The target is a sigma factor from an unclassified Paenibacillus.

Target sequence: MNEMDIKPWLIRMSQGDEEAFRAVYDLTRDQAYGLIYYLAPNKQEVPDIMSEVYIELIKSLDNYEQGQKFSSWFNGLIIRQVRNWKRKSWLAKESYAGKGEGSIFRTASFGVGRSSIPPE

Starting binder sequence: MRRRSASRIERLIRRLMRKKSPAMRRIARIFMRFEAREGSGVAASEEDSDFRRFFFRLLRRLLR

Predicted complex (target, then binder):
């Protein structure tokens, strides 16, 4: 990615410009997809992880310092989002693995006259 | 004519605009301009279709 091409778009994107957000997506989507695809344990999850990455980009753009190479900063963001995704998936698998081993039995309180059933 | 789908996205936009967070206001501005373009009836190109699918997936996650 050409760092000079993206920086004007990043400034406009920080101001809420939809055209700028689209331009940033177009300039970065192949980089993001490739890294997420390489890191993700399940290829079917890649589109959802892409969404999480760009949500975090919008939230974190104020933390980007113009003196940094954006590609390096963005890679760090992607790696953190994939790690977060894996951790959340692992936690969901803990609940589901209890379901797979003896249904949702991850606590002795499941269905045994108690109010500690996980909120849902 | 767009009332049903616009009302879900419109409610999200209203919630985001009431937030004090600069990030949430930024997201809301992006959504508003995207909604205006969709409401104009402009025919989507193939590139517009790819971005549109990505953007609605992103919106769906924000609603979760």
């Amino acid at each position: 990615m050409n760092e000079m091409d993206i920086k004007p778009w990043l400034i406009r994107m920080s101001q809420g410009d939809e055209e700028a957000f689209r331009a940033v997506y177009d300039l970065t989507r192949d980089q993001a997809y490739g890294l997420i695809y390489y890191l993700a344990p399940n290829k079917q999850e890649v589109p959802d992880i892409m969404s999480e990455v760009y949500i975090e980009l919008i939230k974190s753009l104020d933390n980007y310092e113009q003196g940094q190479k954006f590609s390096s900063w963005f890679n760090g963001l992607i790696i953190r989002q994939v790690r977060n995704w894996k951790r959340k998936s692992w936690l969901a698998k803990e609940s589901y693995a209890g379901k797979g081993e003896g249904s949702i039995f991850r606590t002795a309180s499941f269905g045994v006259g108690r109010s500690s059933i996980p909120p849902e | 004519m767009r009332r049903r789908s616009a009302s879900r996205i419109e409610r999200l936009i209203r919630r985001l605009m009431r937030k004090k967070s600069p990030a949430m206001r930024r997201i809301a501005r992006i959504f508003m301009r995207f909604e205006a373009r969709e409401g104009s009836g402009v025919a989507a190109s193939e590139e517009d279709s790819d971005f549109r699918r990505f953007f609605f997936r992103l919106l769906r996650r924000l609603l979760r």

Every structure and every effect on binding described here is a computational prediction, not a measurement.

## Design 1: R37->L

R37, on the binder's second helix, forms a salt bridge with target E18 but also lies near the like-charged target R22. The R37->L variant's predicted engagement with the target remains steady. Leucine only grazes E18, so losing the attraction may be offset by losing the repulsion. The starting binder remains the incumbent.

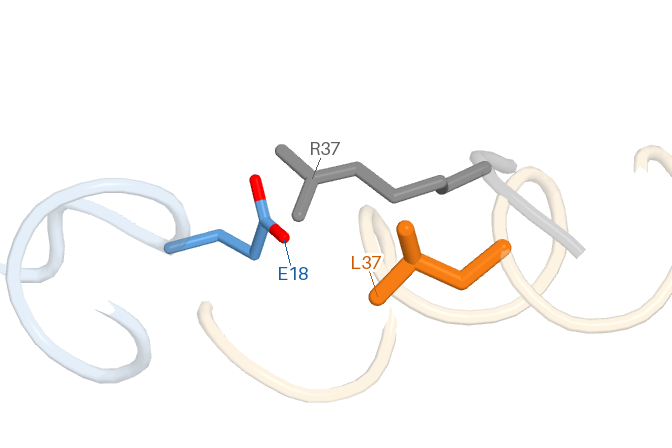
R37->L beside target E18, with the old binder laid onto the new pose, the old side chain in gray, the new one in orange and the target in blue. Here and below, any dashes link polar atoms that lie close in one sampled model; the text goes by what most predictions agree on, which may be fewer bonds.

## Design 2: R26->Q

Binder R26, also on helix 2, lies against target S14 and I58, hydrogen-bonds to their backbones and pairs with target D62. The R26->Q variant's modelled grip is no tighter or looser than before. Glutamine bonds to the backbone of target M13 and rests against G16 and I58, which suggests that a flexible polar side chain can manage here without the charge.

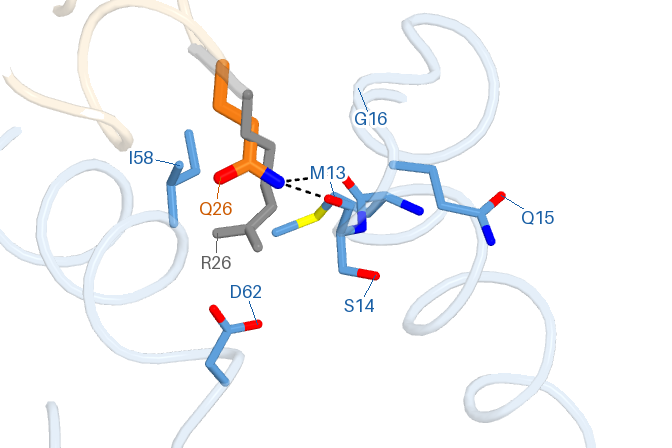
R26->Q among target M13, S14, Q15, G16, I58 and D62.

## Design 3: R29->A

One turn along, binder R29 leans on target G16. With R29->A, the binder is expected to bind just as tightly. Alanine hardly reaches G16, so the arginine's contact probably contributes little.

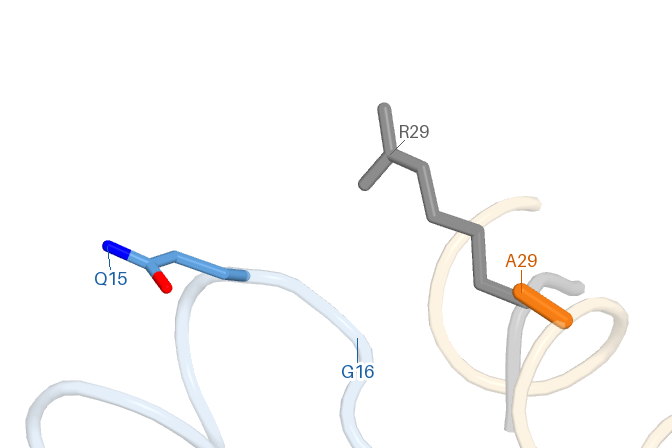
R29->A next to target Q15 and G16.

## Design 4: R37->K

This substitution keeps the positive charge with which binder R37 meets target E18. With R37->K, the computed affinity stays where it was. Lysine makes only glancing contact with E18, another hint that this salt bridge is dispensable.

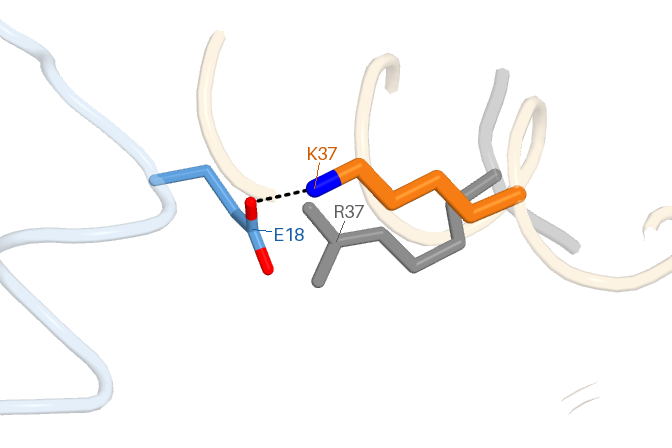
R37->K opposite target E18.

## Design 5: F34->Y, D48->S and F51->Q

Binder F34 on helix 2 rests against target E18. On helix 3, binder D48 pairs with target R22, and binder F51 nestles among target F21, R22 and Y25. If you make F34->Y, D48->S and F51->Q together, predicted binding goes down. The variant cannot be placed reliably on the target, so its contacts are unknown. Losing the ring at 51 or the salt bridge at 48 could be responsible, but the substitutions cannot be separated, and none is kept.

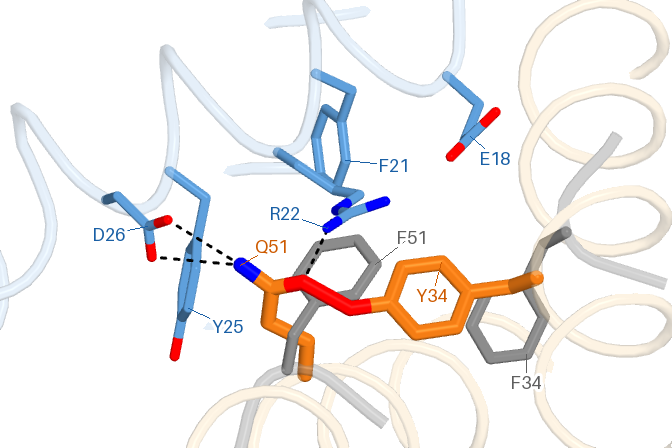
F51->Q and F34->Y with target E18, F21, R22, Y25 and D26.

## Design 6: D50->H

Binder D50, on helix 3, hydrogen-bonds to target Y25 and forms a salt bridge with target R29. The D50->H variant's engagement is predicted to hold steady. Histidine lies against both residues and hydrogen-bonds to them, while binder E47 comes near the like-charged target D26. The gains and losses plausibly cancel.

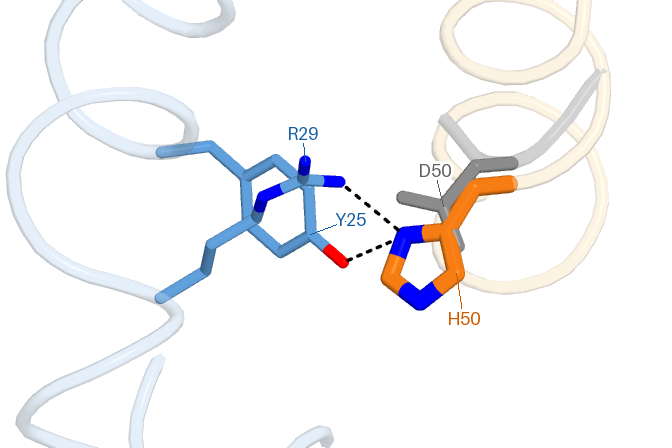
D50->H facing target Y25 and R29.

## Design 7: A23->G

Binder A23, near the start of helix 2, touches target K59. The A23->G variant's predicted grip is tighter than before, and it becomes the incumbent. Glycine only brushes target I58 and K59, and binder R57 loses its packing against target D48 while keeping the salt bridge. These contacts do not explain the gain, and glycine ordinarily costs a helix some stability.

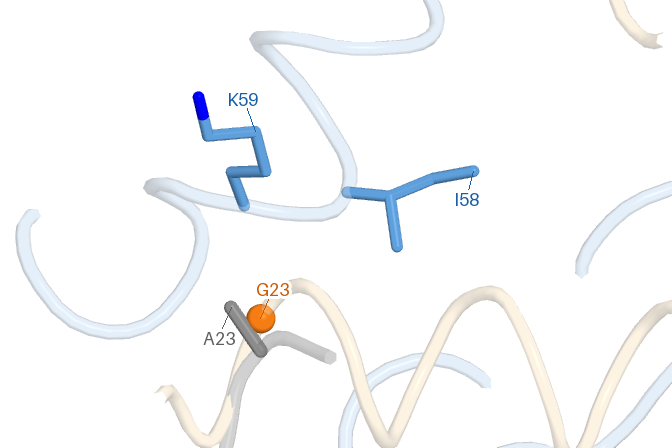
A23->G near target I58 and K59.

## Design 8: R57->Q

In the new incumbent, R57 on helix 3 sits against target P47 and pairs with target D48. With R57->Q, the binder is expected to bind about as tightly as before. Glutamine merely skims target P47 and S51, but binder F54 picks up target M50 and S51, and binder L58 reaches target F21. That extra packing may make up for the salt bridge.

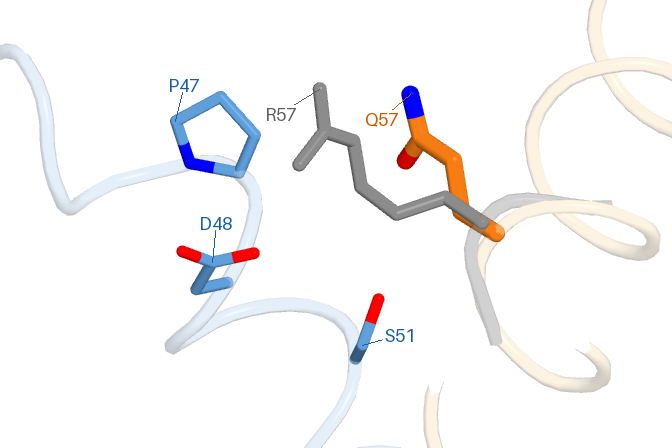
R57->Q alongside target P47, D48 and S51.

## Design 9: F34->W

The ring of binder F34 lies against target E18. With F34->W, the modelled affinity is essentially unchanged. Tryptophan meets the same glutamate, while binder R33 loses its contact with it and binder R37 is no longer close to target R22. There appears to be room for a larger ring but no new partner for it.

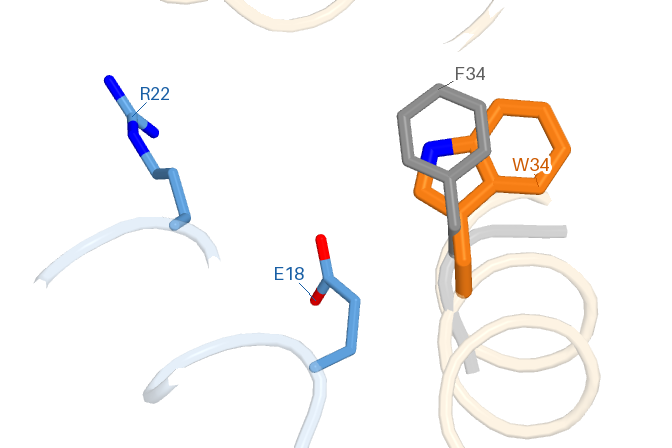
F34->W with target E18 and R22.

## Design 10: F51->Y

This substitution adds a hydroxyl to binder F51, the helix 3 ring seated among target F21, R22 and Y25. If you make F51->Y, predicted binding goes up sharply, and the variant, which also carries G23, becomes the incumbent.

Tyrosine keeps the ring's contacts and adds a hydrogen bond to target E18. Binder R33 trades its contact with E18 for a bond to the backbone of target G16, and binder L58 gains target F21 and S51. The likely reason for the gain is that an already well-seated ring holds the hydroxyl within reach of the carboxylate, adding a polar anchor at no cost in packing.

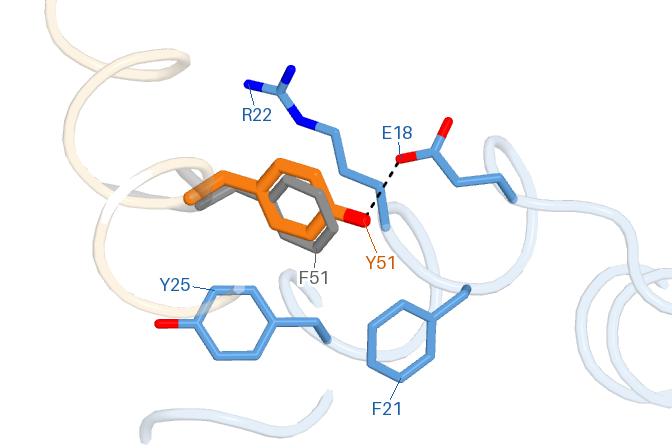
F51->Y among target E18, F21, R22 and Y25.

## Design 11: R37->K

Binder R37 still pairs with target E18, which it now shares with binder Y51. On this background, the R37->K variant's computed engagement remains steady. This time lysine keeps the salt bridge, so either cation seems to serve.

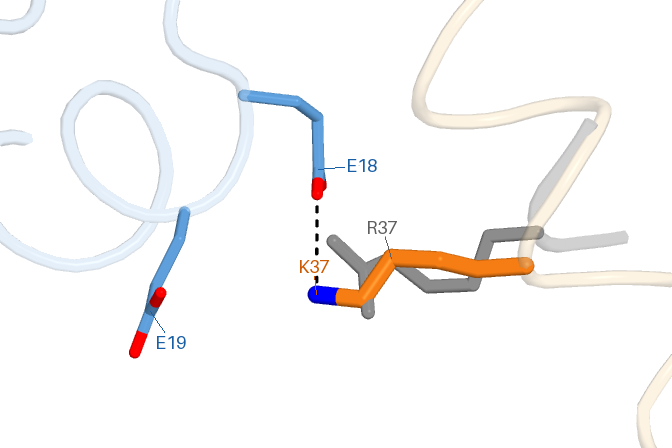
R37->K beside target E18 and E19.

## Design 12: R26->Y

Here an aromatic ring replaces binder R26, which bonds to the backbones of target S14 and I58 and pairs with D62. The R26->Y variant's modelled grip is far looser than the incumbent's. Tyrosine lies against target G16, F21 and I58 and bonds to the backbone of D17. Meanwhile, binder M24 and I27 lose target K59, and binder I30 loses target I58. Since glutamine is tolerated here, lost charge alone is an unlikely cause. More probably, the rigid ring unseats this stretch of helix 2.

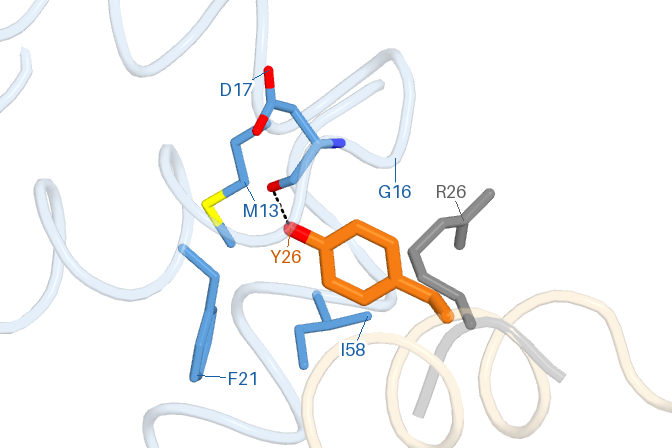
R26->Y with target M13, G16, D17, F21 and I58, the old binder laid onto the new pose.

## Design 13: R33->W

Binder R33, on helix 2, hydrogen-bonds to the backbone of target G16, in a loop. With R33->W, the binder is expected to bind less tightly. Tryptophan gives up that bond and presses against target D17 and E18. A bulky, largely nonpolar ring is probably a poor match for this acidic patch.

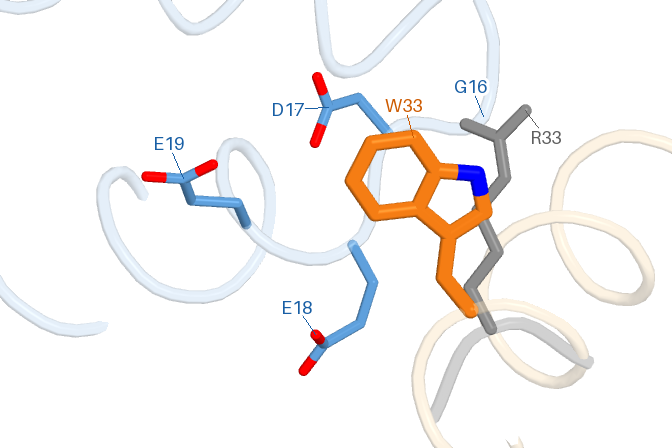
R33->W by target G16, D17, E18 and E19.

## Design 14: L62->V

Near the end of helix 3, binder L62 makes a hydrophobic contact with target I55. With L62->V, the predicted affinity stays where it was. Valine still reaches I55, so a smaller aliphatic side chain appears sufficient.

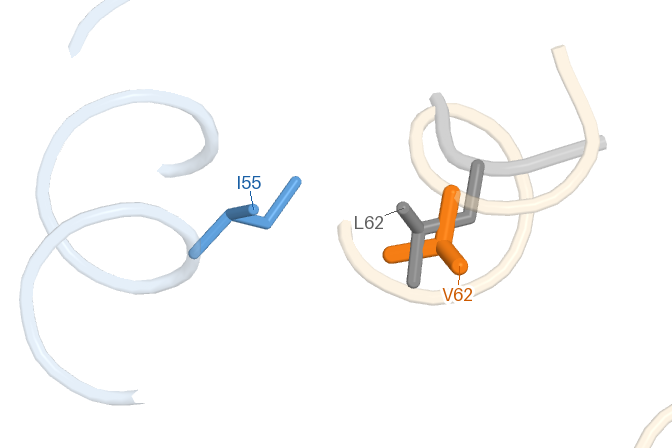
L62->V against target I55.

## Design 15: I27->F, F55->D and R64->E

Binder I27 on helix 2 touches target I58 and K59, binder F55 on helix 3 meets target F21, and the binder's terminal R64 has no consistent partner. If you make I27->F, F55->D and R64->E, predicted binding drops steeply, and the incumbent stands. No trustworthy bound arrangement emerges. Forcing a carboxylate against the hydrophobic F21 is a natural suspect, although crowding at 27 or the charge reversal at 64 could contribute.

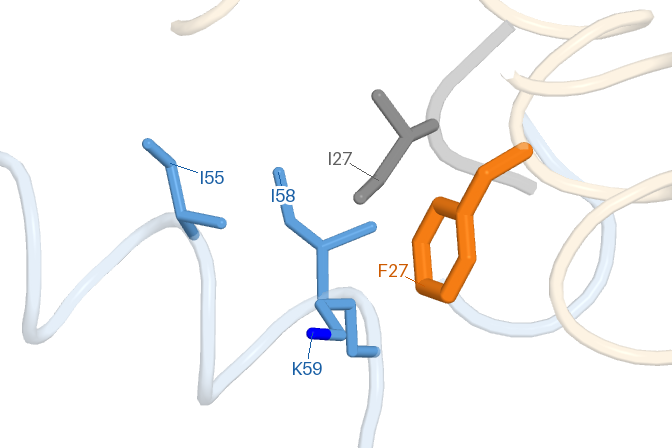
I27->F near target I55, I58 and K59, the variant laid onto the earlier design's pose.

## Design 16: R29->A, F34->P and L58->M

In the incumbent, R29 bonds to the backbone of target Q15, F34 rests on target E18, and L58 on helix 3 contacts target F21, S51 and I55. With R29->A, F34->P and L58->M, predicted engagement fades, and the set is dropped.

Alanine touches target G16, proline has no lasting contact, and methionine adds target Y54 to the leucine's partners. Binder F54 and F55 gain contacts too, but on helix 2, I30 loses target F21 and R33 loses its bond to target G16. Losses along that helix would fit a distortion by proline, which lacks the backbone NH a helix needs, though proline is not tested alone.

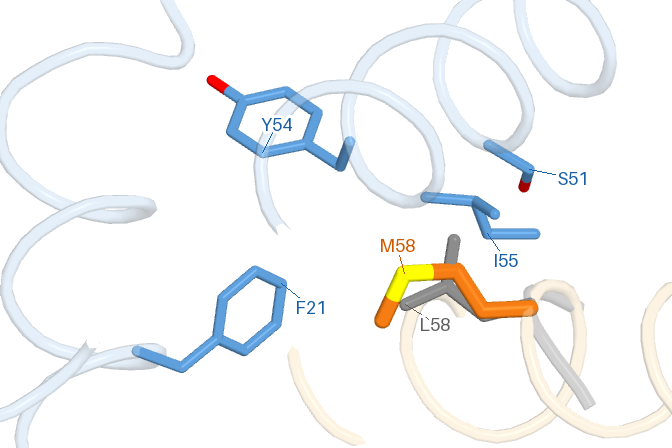
L58->M with target F21, S51, Y54 and I55.

## Design 17: M24->D, R33->G and L58->M

Binder M24, early in helix 2, lies against target K59. Binder R33 bonds to the backbone of target G16, and binder L58 contacts target F21, S51 and I55. With M24->D, R33->G and L58->M, the modelled grip is tighter than before, and all three pass into the new incumbent.

Aspartate forms a salt bridge with K59, glycine scarcely meets target E18, and methionine again reaches target Y54. Binder R57 also regains its packing against target D48. The charge pair and the flexible methionine are both plausible contributors, but neither is isolated. The R33 hydrogen bond can apparently be spared here, which suggests that tryptophan's problem at that position is the ring itself.

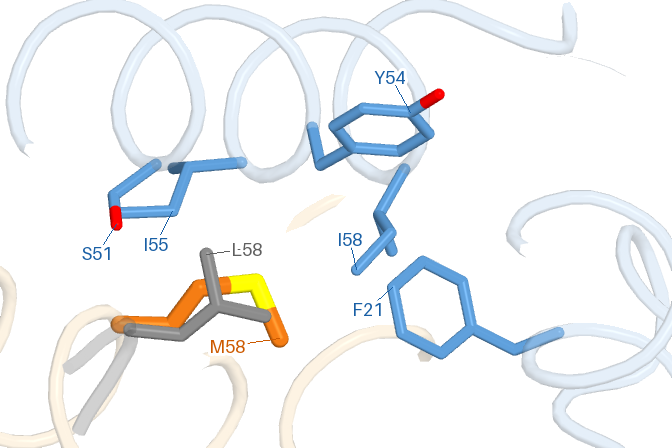
L58->M among target F21, S51, Y54, I55 and I58.

## Design 18: D50->E

In this incumbent, D50 on helix 3 makes only marginal contact with target R29. With D50->E, the binder is expected to bind just as tightly, so aspartate stays. The longer glutamate pairs with R29 and both touches and hydrogen-bonds to target Y25. These interactions may only repay the cost of ordering and desolvating a flexible, charged side chain.

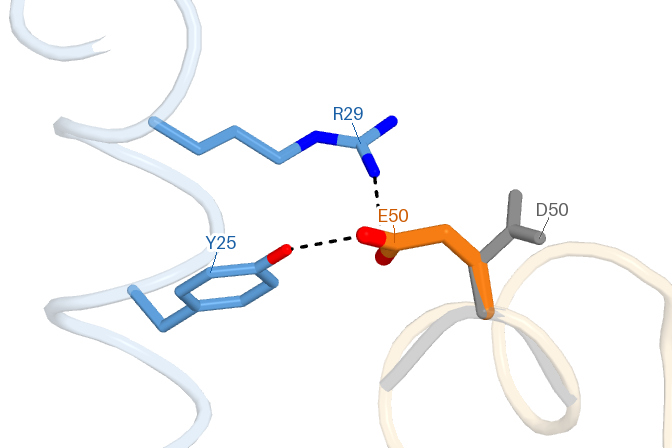
D50->E facing target Y25 and R29.

## The final binder and what the target favors

The overall best is design 17, which carries A23->G, M24->D, R33->G, F51->Y and L58->M. It is predicted to bind far better than the starting binder, through a confidently modelled interface.

Final sequence: MRRRSASRIERLIRRLMRKKSPGDRRIARIFMGFEAREGSGVAASEEDSDYRRFFFRMLRRLLR

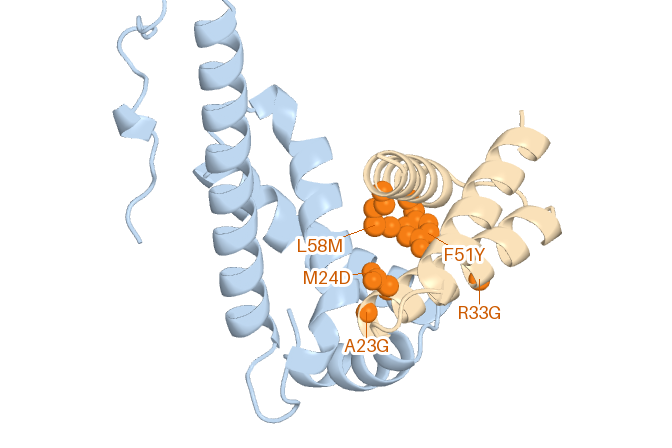
The whole final complex, with the target in pale blue, the binder in pale orange and the side chains that differ from the start as orange spheres.

The predictions favor two binder helices covering the target's hydrophobic surface at F21, Y25, Y54, I55 and I58. The binder supplies aromatic rings at 51, 54 and 55 and aliphatic side chains or methionine at 27, 30, 58 and 62, although 30 and 54 are never varied. The clearest preference is for tyrosine at 51, which combines packing with a hydrogen bond to target E18. Glycine is favored over alanine at binder position 23, for unclear reasons.

Around this core, binder position 26 suits a flexible polar side chain that can bond to the target's backbone. An acid at 24, facing target K59, is favored in company with G33 and M58. Binder D48 pairs with target R22, and binder R61 with target D48 and E52, but their separate worth is untested. The substitutions tried singly at binder positions 29, 34, 37, 50, 57 and 62 make little predicted difference, even when a salt bridge comes or goes.

The predictions disfavor bulky rings at binder positions 26 and 33. Less certainly, because the evidence comes from combined substitutions, they also argue against proline within helix 2, removing the ring at 51 and placing an acid at 55 against target F21.